User: The target is a bacterial DUF4258 domain-containing protein.

Target sequence: MSRDKKQGHEMGWTTVVWNDDPQDGNIEHVEQHGLTVEEVEHVLSDFDRMEVSRRSGLPIIFGFLPDGRRVAVVIEEFDDSTVYPVTAFEVRV

Starting antibody Fv, numbered sequentially along each chain: VH: QVQLVQSGAEVKKPGASVKVSCKAFGYTFTGYLIHWVRQAPGQGLEWVGWIFPYIGITNYAQKFQGRVTMTRDTSISTAYMELSRLRSDDTAVYYCARSEFGIGGLDIWGQGTMVTVSS VL: DIQMTQSPSSVSASVGDRVTIACRASESIYVRLNWYQQRPGKAPQLLIYAASTLQSGVPSRFSGSGSGTDFTLTINSLQPEDFATYYCQQTFKRPWTFGGGTKLEIK

The predicted pose of the binder on its target:
Amino acid sequence: MSRDKKQGHEMGWTTVVWNDDPQDGNIEHVEQHGLTVEEVEHVLSDFDRMEVSRRSGLPIIFGFLPDGRRVAVVIEEFDDSTVYPVTAFEVRV
Amino acid sequence: QVQLVQSGAEVKKPGASVKVSCKAFGYTFTGYLIHWVRQAPGQGLEWVGWIFPYIGITNYAQKFQGRVTMTRDTSISTAYMELSRLRSDDTAVYYCARSEFGIGGLDIWGQGTMVTVSS
Amino acid sequence: DIQMTQSPSSVSASVGDRVTIACRASESIYVRLNWYQQRPGKAPQLLIYAASTLQSGVPSRFSGSGSGTDFTLTINSLQPEDFATYYCQQTFKRPWTFGGGTKLEIK
Repeated sequence: MSRDKKQGHEMGWTTVVWNDDPQDGNIEHVEQHGLTVEEVEHVLSDFDRMEVSRRSGLPIIFGFLPDGRRVAVVIEEFDDSTVYPVTAFEVRV
Repeated sequence: QVQLVQSGAEVKKPGASVKVSCKAFGYTFTGYLIHWVRQAPGQGLEWVGWIFPYIGITNYAQKFQGRVTMTRDTSISTAYMELSRLRSDDTAVYYCARSEFGIGGLDIWGQGTMVTVSS
Repeated sequence: DIQMTQSPSSVSASVGDRVTIACRASESIYVRLNWYQQRPGKAPQLLIYAASTLQSGVPSRFSGSGSGTDFTLTINSLQPEDFATYYCQQTFKRPWTFGGGTKLEIK
């Protein structure tokens, strides 16, 4: 399989970095879109598609939450085991 | 009001080390990357690396791997860059600069620290 | 490493002129391209990020365009304060590399 199409459990990420600063942290960023840390972590561990954003050039991963919502997560990979969710949002259709 | 303030100029001999400080004001230090960029006299800009102050994780340009160490002290909102085994071609102005994650440009720069390495 | 090539290395122009500066990446960087202005003796200042997004506080006479490998900075009505050196920078792949710079001299 190509590197760009890995499933979430095949990535080596063991650490997801969450900054809880209410103004500049990424927890606030995802919560503004109606998502929780736990929901974003679910997608990070169990995603079905990974692309490079044409707009930003950043990796975007896609997965389903247990409730059926489809979620996109924009990430920054610090290294092979450490990932930072930059933002996350629900994708319609 | 948002600014980065760097330590003063340094003169060093070959083989020594230098440690430059970069103190952040007016924003949440741990919410942004701190990059180090250098500029030799009359030359262009060269990226040295970055640190994320929240957890201290670093990323260095391969050219500097093994000679550079970036650290921070979050209690005083200060980042540091140490460059060891200095050579004359390390003579440059060293800048710290801030970026956001994602689309980040280097939107706030320190004033620069001249490091002169002379035999 | 991704090599960034700027052209020209220098340009002389008159106040009011339109100036363009090119930047080329050795591989696609999508829109992960920034532009900086550096006045003599000063730190660089961000002008444009993400290829075409104007930084807050930067005059509208500056604009950026391009994607992939070819990018352009345009100054549409050159002012005396625009005398500076301009750098492009890619942020797609580490190490984050700069172009060699373009020195803009006012006649």

Advisor: Every effect described here rests on how a model scores a predicted interface, so structures and outcomes alike are computed rather than measured.

User: What does heavy Y54R with light Y30N do?

Advisor: This variant scores far below the starting design, which remains the template. In the template, heavy Tyr54 rests against target Asn19, and light Tyr30 against target Val52 and Gly57. Losing both rings may remove support at two separate spots, but the variant cannot be placed reliably, so its contacts are unknown.

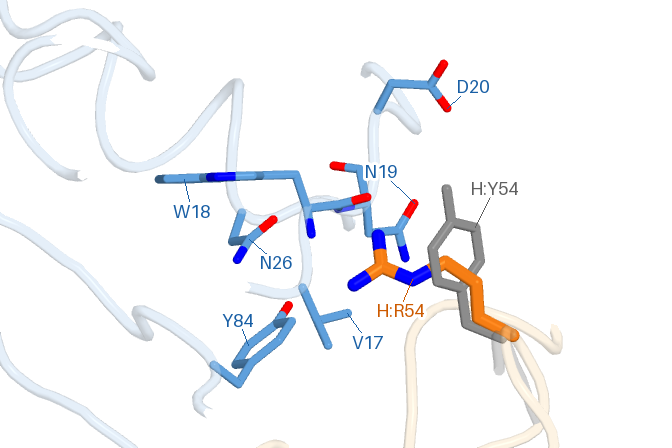
Heavy Y54R is overlaid on the template's pose near target Trp18 and Asn19, with the old side chain gray, the new one orange and target residues blue. Dashes in these pictures mark polar contacts in a single prediction; the text follows the consensus of the predictions, so the two can differ.

User: What about heavy G31I with light R94H?

Advisor: The pair is predicted to be very harmful. Heavy Gly31 only grazes target Asn19 and Asp24, while light Arg94 hydrogen-bonds to the backbone of target Glu77. No dependable arrangement emerges after the changes. Isoleucine may crowd its site, and histidine may be too short to keep the bond.

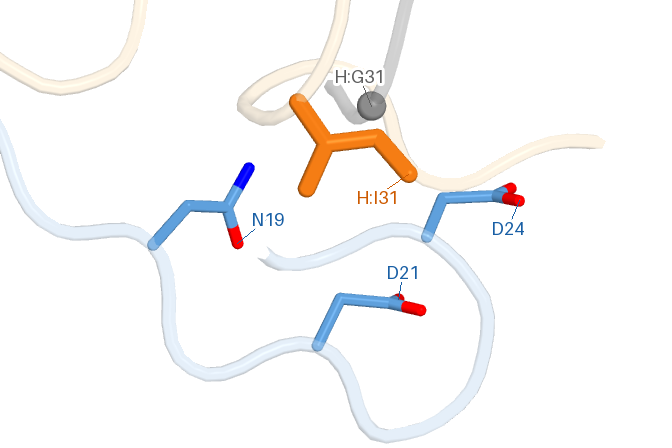
Heavy G31I is shown beside target Asn19, Asp21 and Asp24.

User: And heavy G31L/I103Q?

Advisor: It scores far below the template. Leucine adds bulk at heavy 31, and polar glutamine replaces an isoleucine that lies against target Ser56. The modelled complex is too uncertain to show which change matters more.

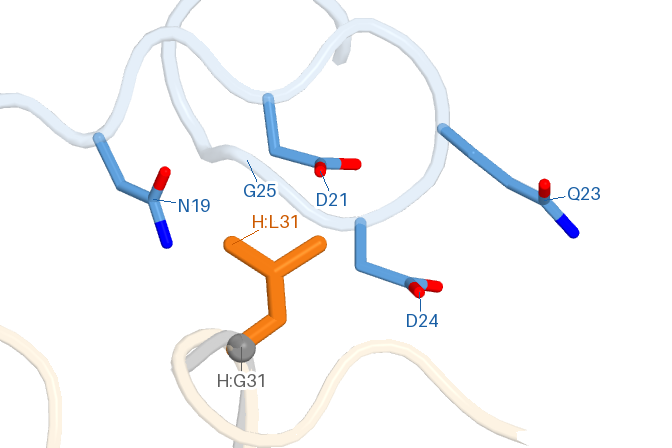
Heavy G31L is overlaid on the template's pose near target Asn19 and Asp24.

User: How does heavy Y32F/F101P fare?

Advisor: It scores far above the template and takes its place. Heavy Phe32 keeps the tyrosine's contact with target Asp24, so the hydroxyl looks dispensable. Heavy Phe101 touches target Glu76, Phe78 and Tyr84, whereas proline keeps only Tyr84, but neighbouring heavy Gly102 gains a backbone hydrogen bond to target Glu76. Proline may hold the loop in a shape that suits this bond, though neither change is tested alone.

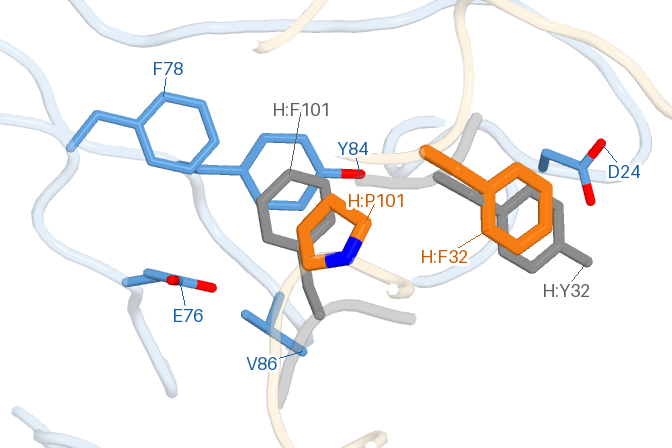
Heavy Y32F/F101P is shown with target Asp24, Glu76, Phe78 and Tyr84.

User: What happens with heavy F32N and light R32L?

Advisor: Together they are predicted to be very harmful. Heavy Asn32 hardly reaches target Asp24, which the phenylalanine covers. Light Arg32 lies along target Gly57 and Leu58, while the shorter leucine meets Ser56 and Gly57. Reduced reach on either chain could explain the drop.

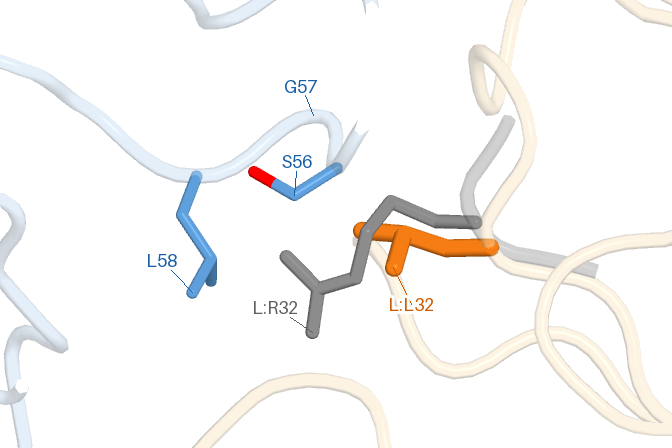
Light R32L is shown beside target Ser56, Gly57 and Leu58.

User: What about heavy L33F/I103V?

Advisor: This variant is predicted to be helpful and becomes the template. Heavy Leu33 only brushes target Phe78, but phenylalanine presses against both Phe78 and Glu76. Heavy Val103 gives up the isoleucine's contact with target Ser56, and heavy Asn59 loses a hydrogen bond to the backbone of target Phe78. The larger ring plausibly outweighs those losses by filling space beside the target's own ring.

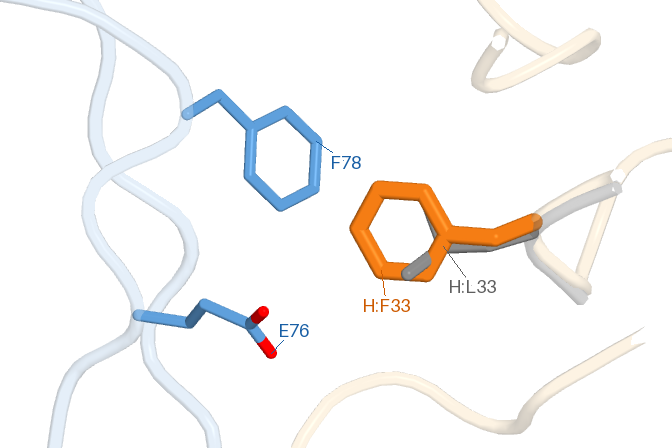
Heavy L33F is shown with target Glu76 and Phe78.

User: And heavy W50K/G102Y?

Advisor: That scores far below the template. Heavy Trp50 sits against target Phe78, whereas lysine finds no lasting contact. Heavy Tyr102 reaches target Val86 but lacks the glycine's backbone bond to Glu76, and heavy Phe33 also loses Glu76. New contacts, including a salt bridge from light Arg32 to target Glu76, apparently do not compensate.

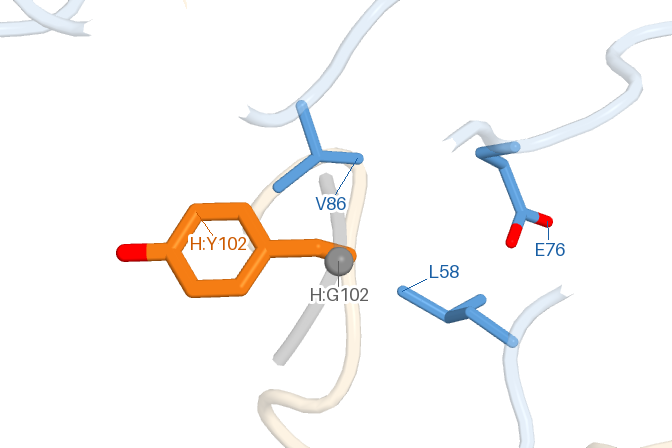
Heavy G102Y is shown among target Leu58, Glu76 and Val86.

User: How about heavy I57L with light V31I?

Advisor: The pair is predicted to be harmless, with about the same score, so the template stays. Heavy 57 still touches target Phe78 and Thr82, and light 31 still touches target Ser56. Both sites seem to accept a similar aliphatic side chain.

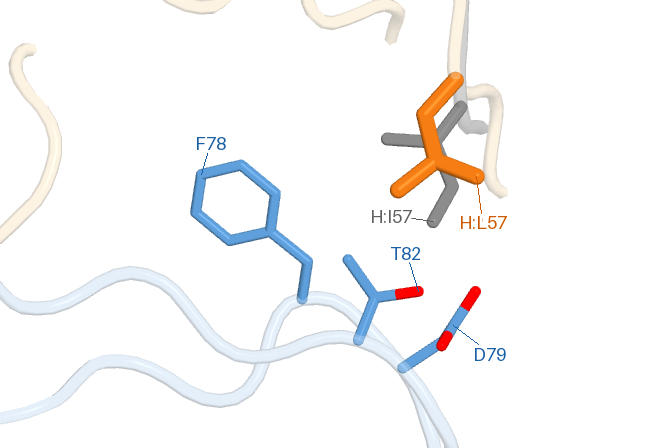
Heavy I57L is shown near target Phe78, Asp79 and Thr82.

User: What does heavy F33L with light T91Y do?

Advisor: It scores below the template. Back as leucine, heavy 33 loses target Glu76 and only skims Phe78, although heavy Asn59 regains its hydrogen bond. Light 91 has no consistent target contact as either residue. This supports a role for the ring at heavy 33, though an indirect effect of the tyrosine remains possible.

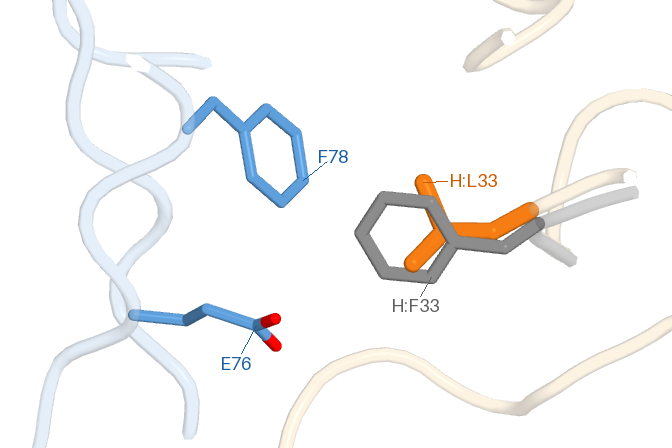
Heavy F33L is shown beside target Glu76 and Phe78.

User: And heavy Y54M with light W96Y?

Advisor: This variant scores above the template, and both changes carry forward. Methionine at heavy 54 lies against target Asn19 as tyrosine does, and light 96 stays at the fringe of target Glu76. The contacts do not explain the gain.

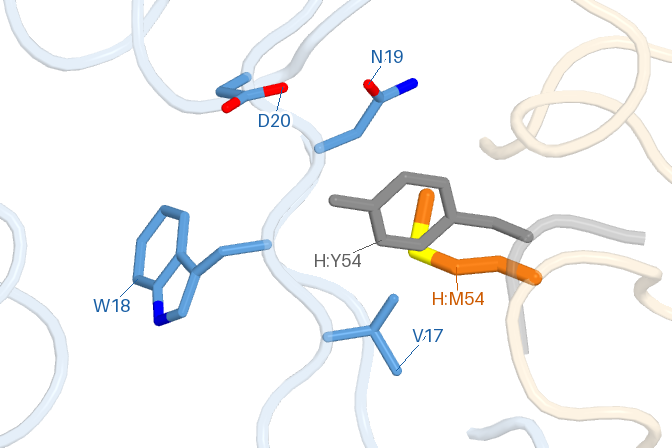
Heavy Y54M is shown along target Val17, Trp18, Asn19 and Asp20.

User: What comes of heavy P101V/V103F?

Advisor: It scores about level with the template, which is kept. Heavy Val101 adds target Glu76 and Phe78 to the proline's contact with Tyr84. Heavy Phe103 reaches target Ser56, Leu58 and Val86, where valine has no stable partner. Touching more of the target does not by itself improve the prediction.

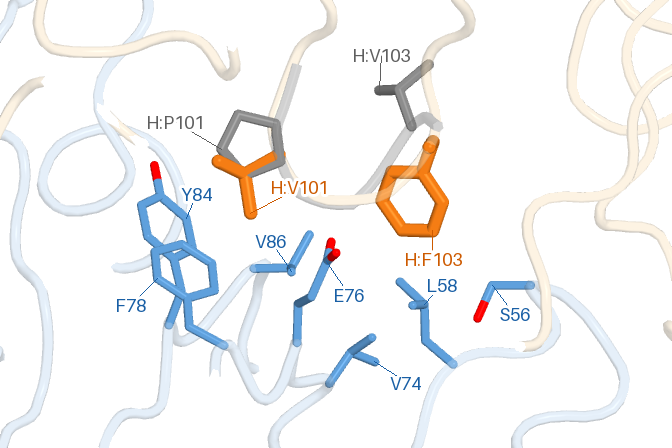
Heavy P101V/V103F is shown with target Ser56, Leu58, Glu76, Phe78, Tyr84 and Val86.

User: What about heavy F32L/P101E?

Advisor: These changes are predicted to be very harmful. In the template, heavy Phe32 meets target Asp24 and heavy Pro101 meets target Tyr84, but the variant has no trustworthy placement. Since valine is tolerated at heavy 101, repulsion between the new glutamate and target Glu76 seems likelier than a strict need for proline. Losing the ring at heavy 32 may also matter.

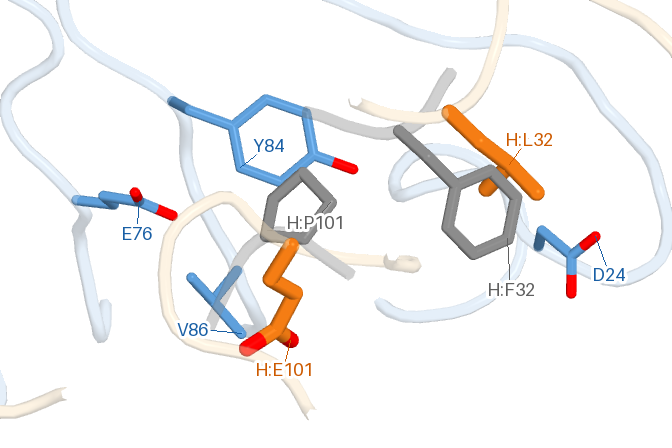
Heavy F32L/P101E is shown with target Asp24, Glu76 and Tyr84.

User: How does light K93R/R94K do?

Advisor: It is predicted to be harmless but no real gain, and is not adopted. Light 93 makes no persistent target contact either way. Light Lys94 keeps the arginine's hydrogen bonds to the backbone of target Glu77 and Phe78, suggesting that either long, positive donor serves.

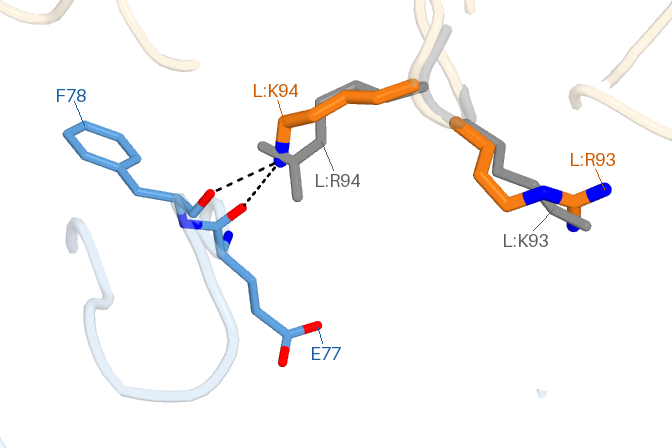
Light K93R/R94K is shown near target Glu77 and Phe78.

User: And heavy G31K/F33R?

Advisor: The variant scores far below the template. Heavy 31 goes from grazing target Asn19 to a salt bridge with Asp24, while heavy Arg33 trades the ring's packing against target Glu76 and Phe78 for a salt bridge with Glu76. Heavy Phe32 loses target Asp24, and heavy Thr28 loses its hydrogen bond to target Asp21. The charge pairs appear to be worth less than what they displace.

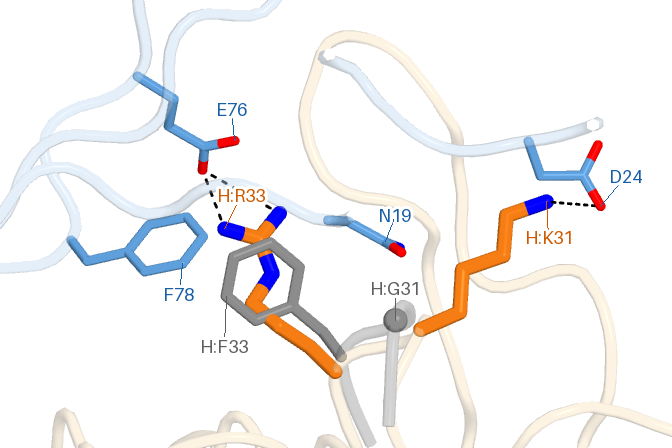
Heavy G31K/F33R is shown with target Asn19, Asp24, Glu76 and Phe78.

User: What does heavy W50I with light V31Y do?

Advisor: It is predicted to be very harmful. Heavy Ile50 still touches target Phe78, and light 31 shifts from target Ser56 to Arg54. Isoleucine may be a poor substitute for tryptophan's broad face, or tyrosine may be too large for its site. The contacts do not settle which.

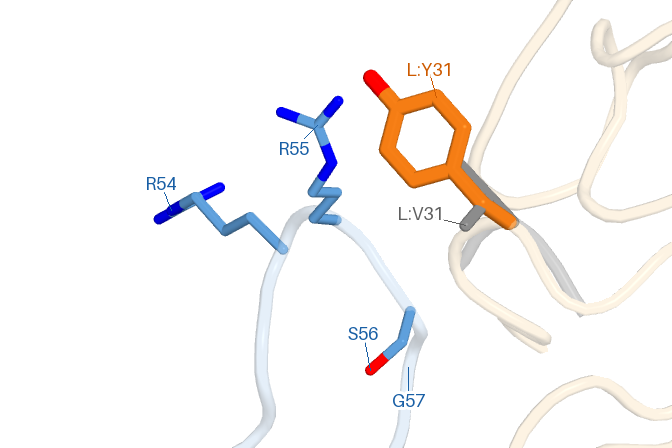
Light V31Y is shown along target Arg54, Arg55, Ser56 and Gly57.

User: What if light V31Y comes with heavy G102F?

Advisor: That combination also scores far below the template. Light 31 now moves from target Ser56 to Arg55. Heavy Phe102 meets target Leu58 and Val86 but forfeits the backbone bond to Glu76, and heavy Glu100 ends up near the like-charged target Asp24. The lost bond echoes G102Y, suggesting that a ring here disturbs the loop's fit.

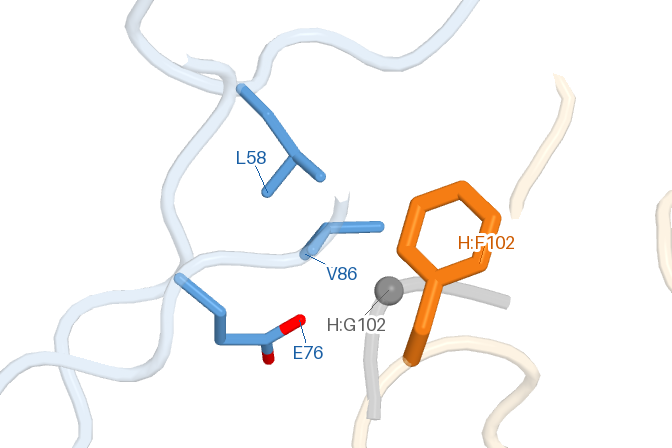
Heavy G102F is shown among target Leu58, Glu76 and Val86.

User: How about heavy G102D with light R32Q?

Advisor: The pair is predicted to be very harmful. In the template, heavy Gly102 bonds to target Glu76, while light Arg32 bonds to the backbone of target Ser56 and lies along Gly57 and Leu58. The variant's placement is unresolved, but aspartate could repel Glu76, and glutamine lacks arginine's reach and charge.

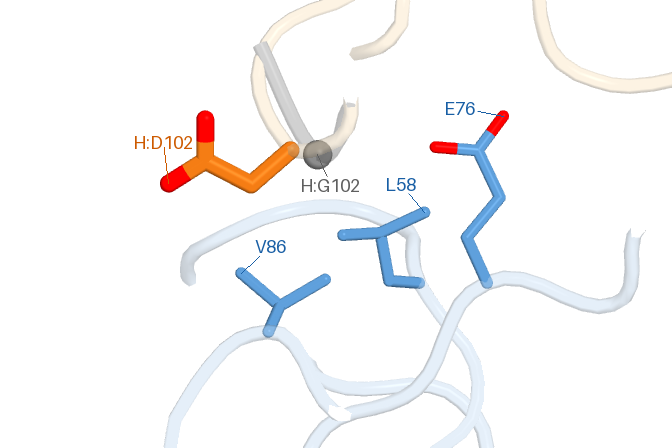
Heavy G102D is overlaid on the template's pose near target Leu58, Glu76 and Val86.

User: And light Y30F/R32D?

Advisor: It scores far below the template. With no reliable structure, the new contacts are unknown. Phenylalanine retains the ring that light Tyr30 sets against target Val52 and Gly57. Short, negative aspartate is the likelier cause, as it seems ill suited to replace arginine along target Ser56 to Leu58.

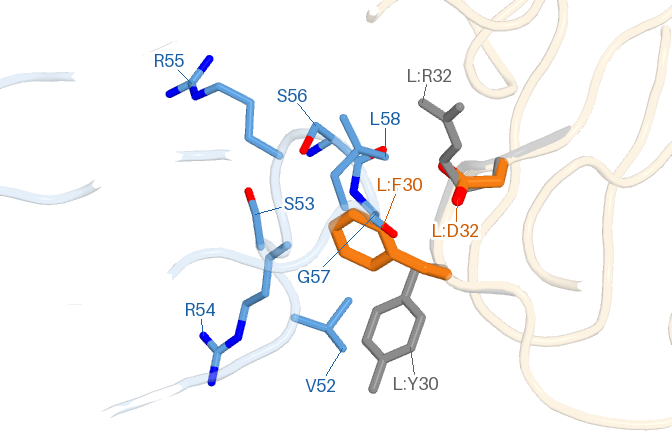
Light Y30F/R32D is overlaid on the template's pose beside target Val52 through Leu58.

User: Which design is best overall?

Advisor: The template carrying heavy Y32F/L33F/Y54M/F101P/I103V and light W96Y, which scores far above the start.

Its sequence: VH: QVQLVQSGAEVKKPGASVKVSCKAFGYTFTGFFIHWVRQAPGQGLEWVGWIFPMIGITNYAQKFQGRVTMTRDTSISTAYMELSRLRSDDTAVYYCARSEPGVGGLDIWGQGTMVTVSS VL: DIQMTQSPSSVSASVGDRVTIACRASESIYVRLNWYQQRPGKAPQLLIYAASTLQSGVPSRFSGSGSGTDFTLTINSLQPEDFATYYCQQTFKRPYTFGGGTKLEIK

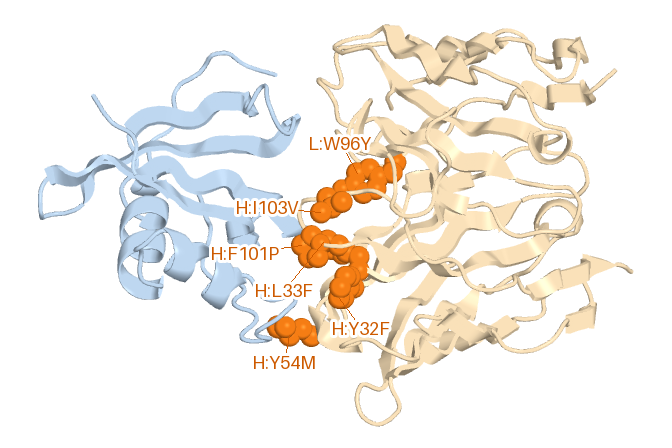
The whole final complex is shown with the target pale blue, the binder pale orange and side chains that differ from the start as orange spheres.

User: What does this target want from a binder?

Advisor: The predictions favor aromatic rings around target Phe78, supplied by heavy Phe33, Trp50 and Phe52, with arginine or lysine at light 94 bonding to the target backbone there. They also favor glycine at heavy 102 for its backbone bond to target Glu76, beside proline or valine at heavy 101 against target Tyr84.

Along target Val52 to Leu58, the preferred set is light Tyr30, a modest aliphatic residue at light 31 and the long light Arg32. Elsewhere it is heavy Phe32 against target Asp24 and heavy Met54 against target Asn19, with glycine kept at heavy 31.

Because the changes come in pairs, each preference is an inference. The predictions argue against enlarging heavy Gly31 or Gly102, placing acidic residues near target Glu76, shortening light Arg32, or trading aromatic packing for salt bridges.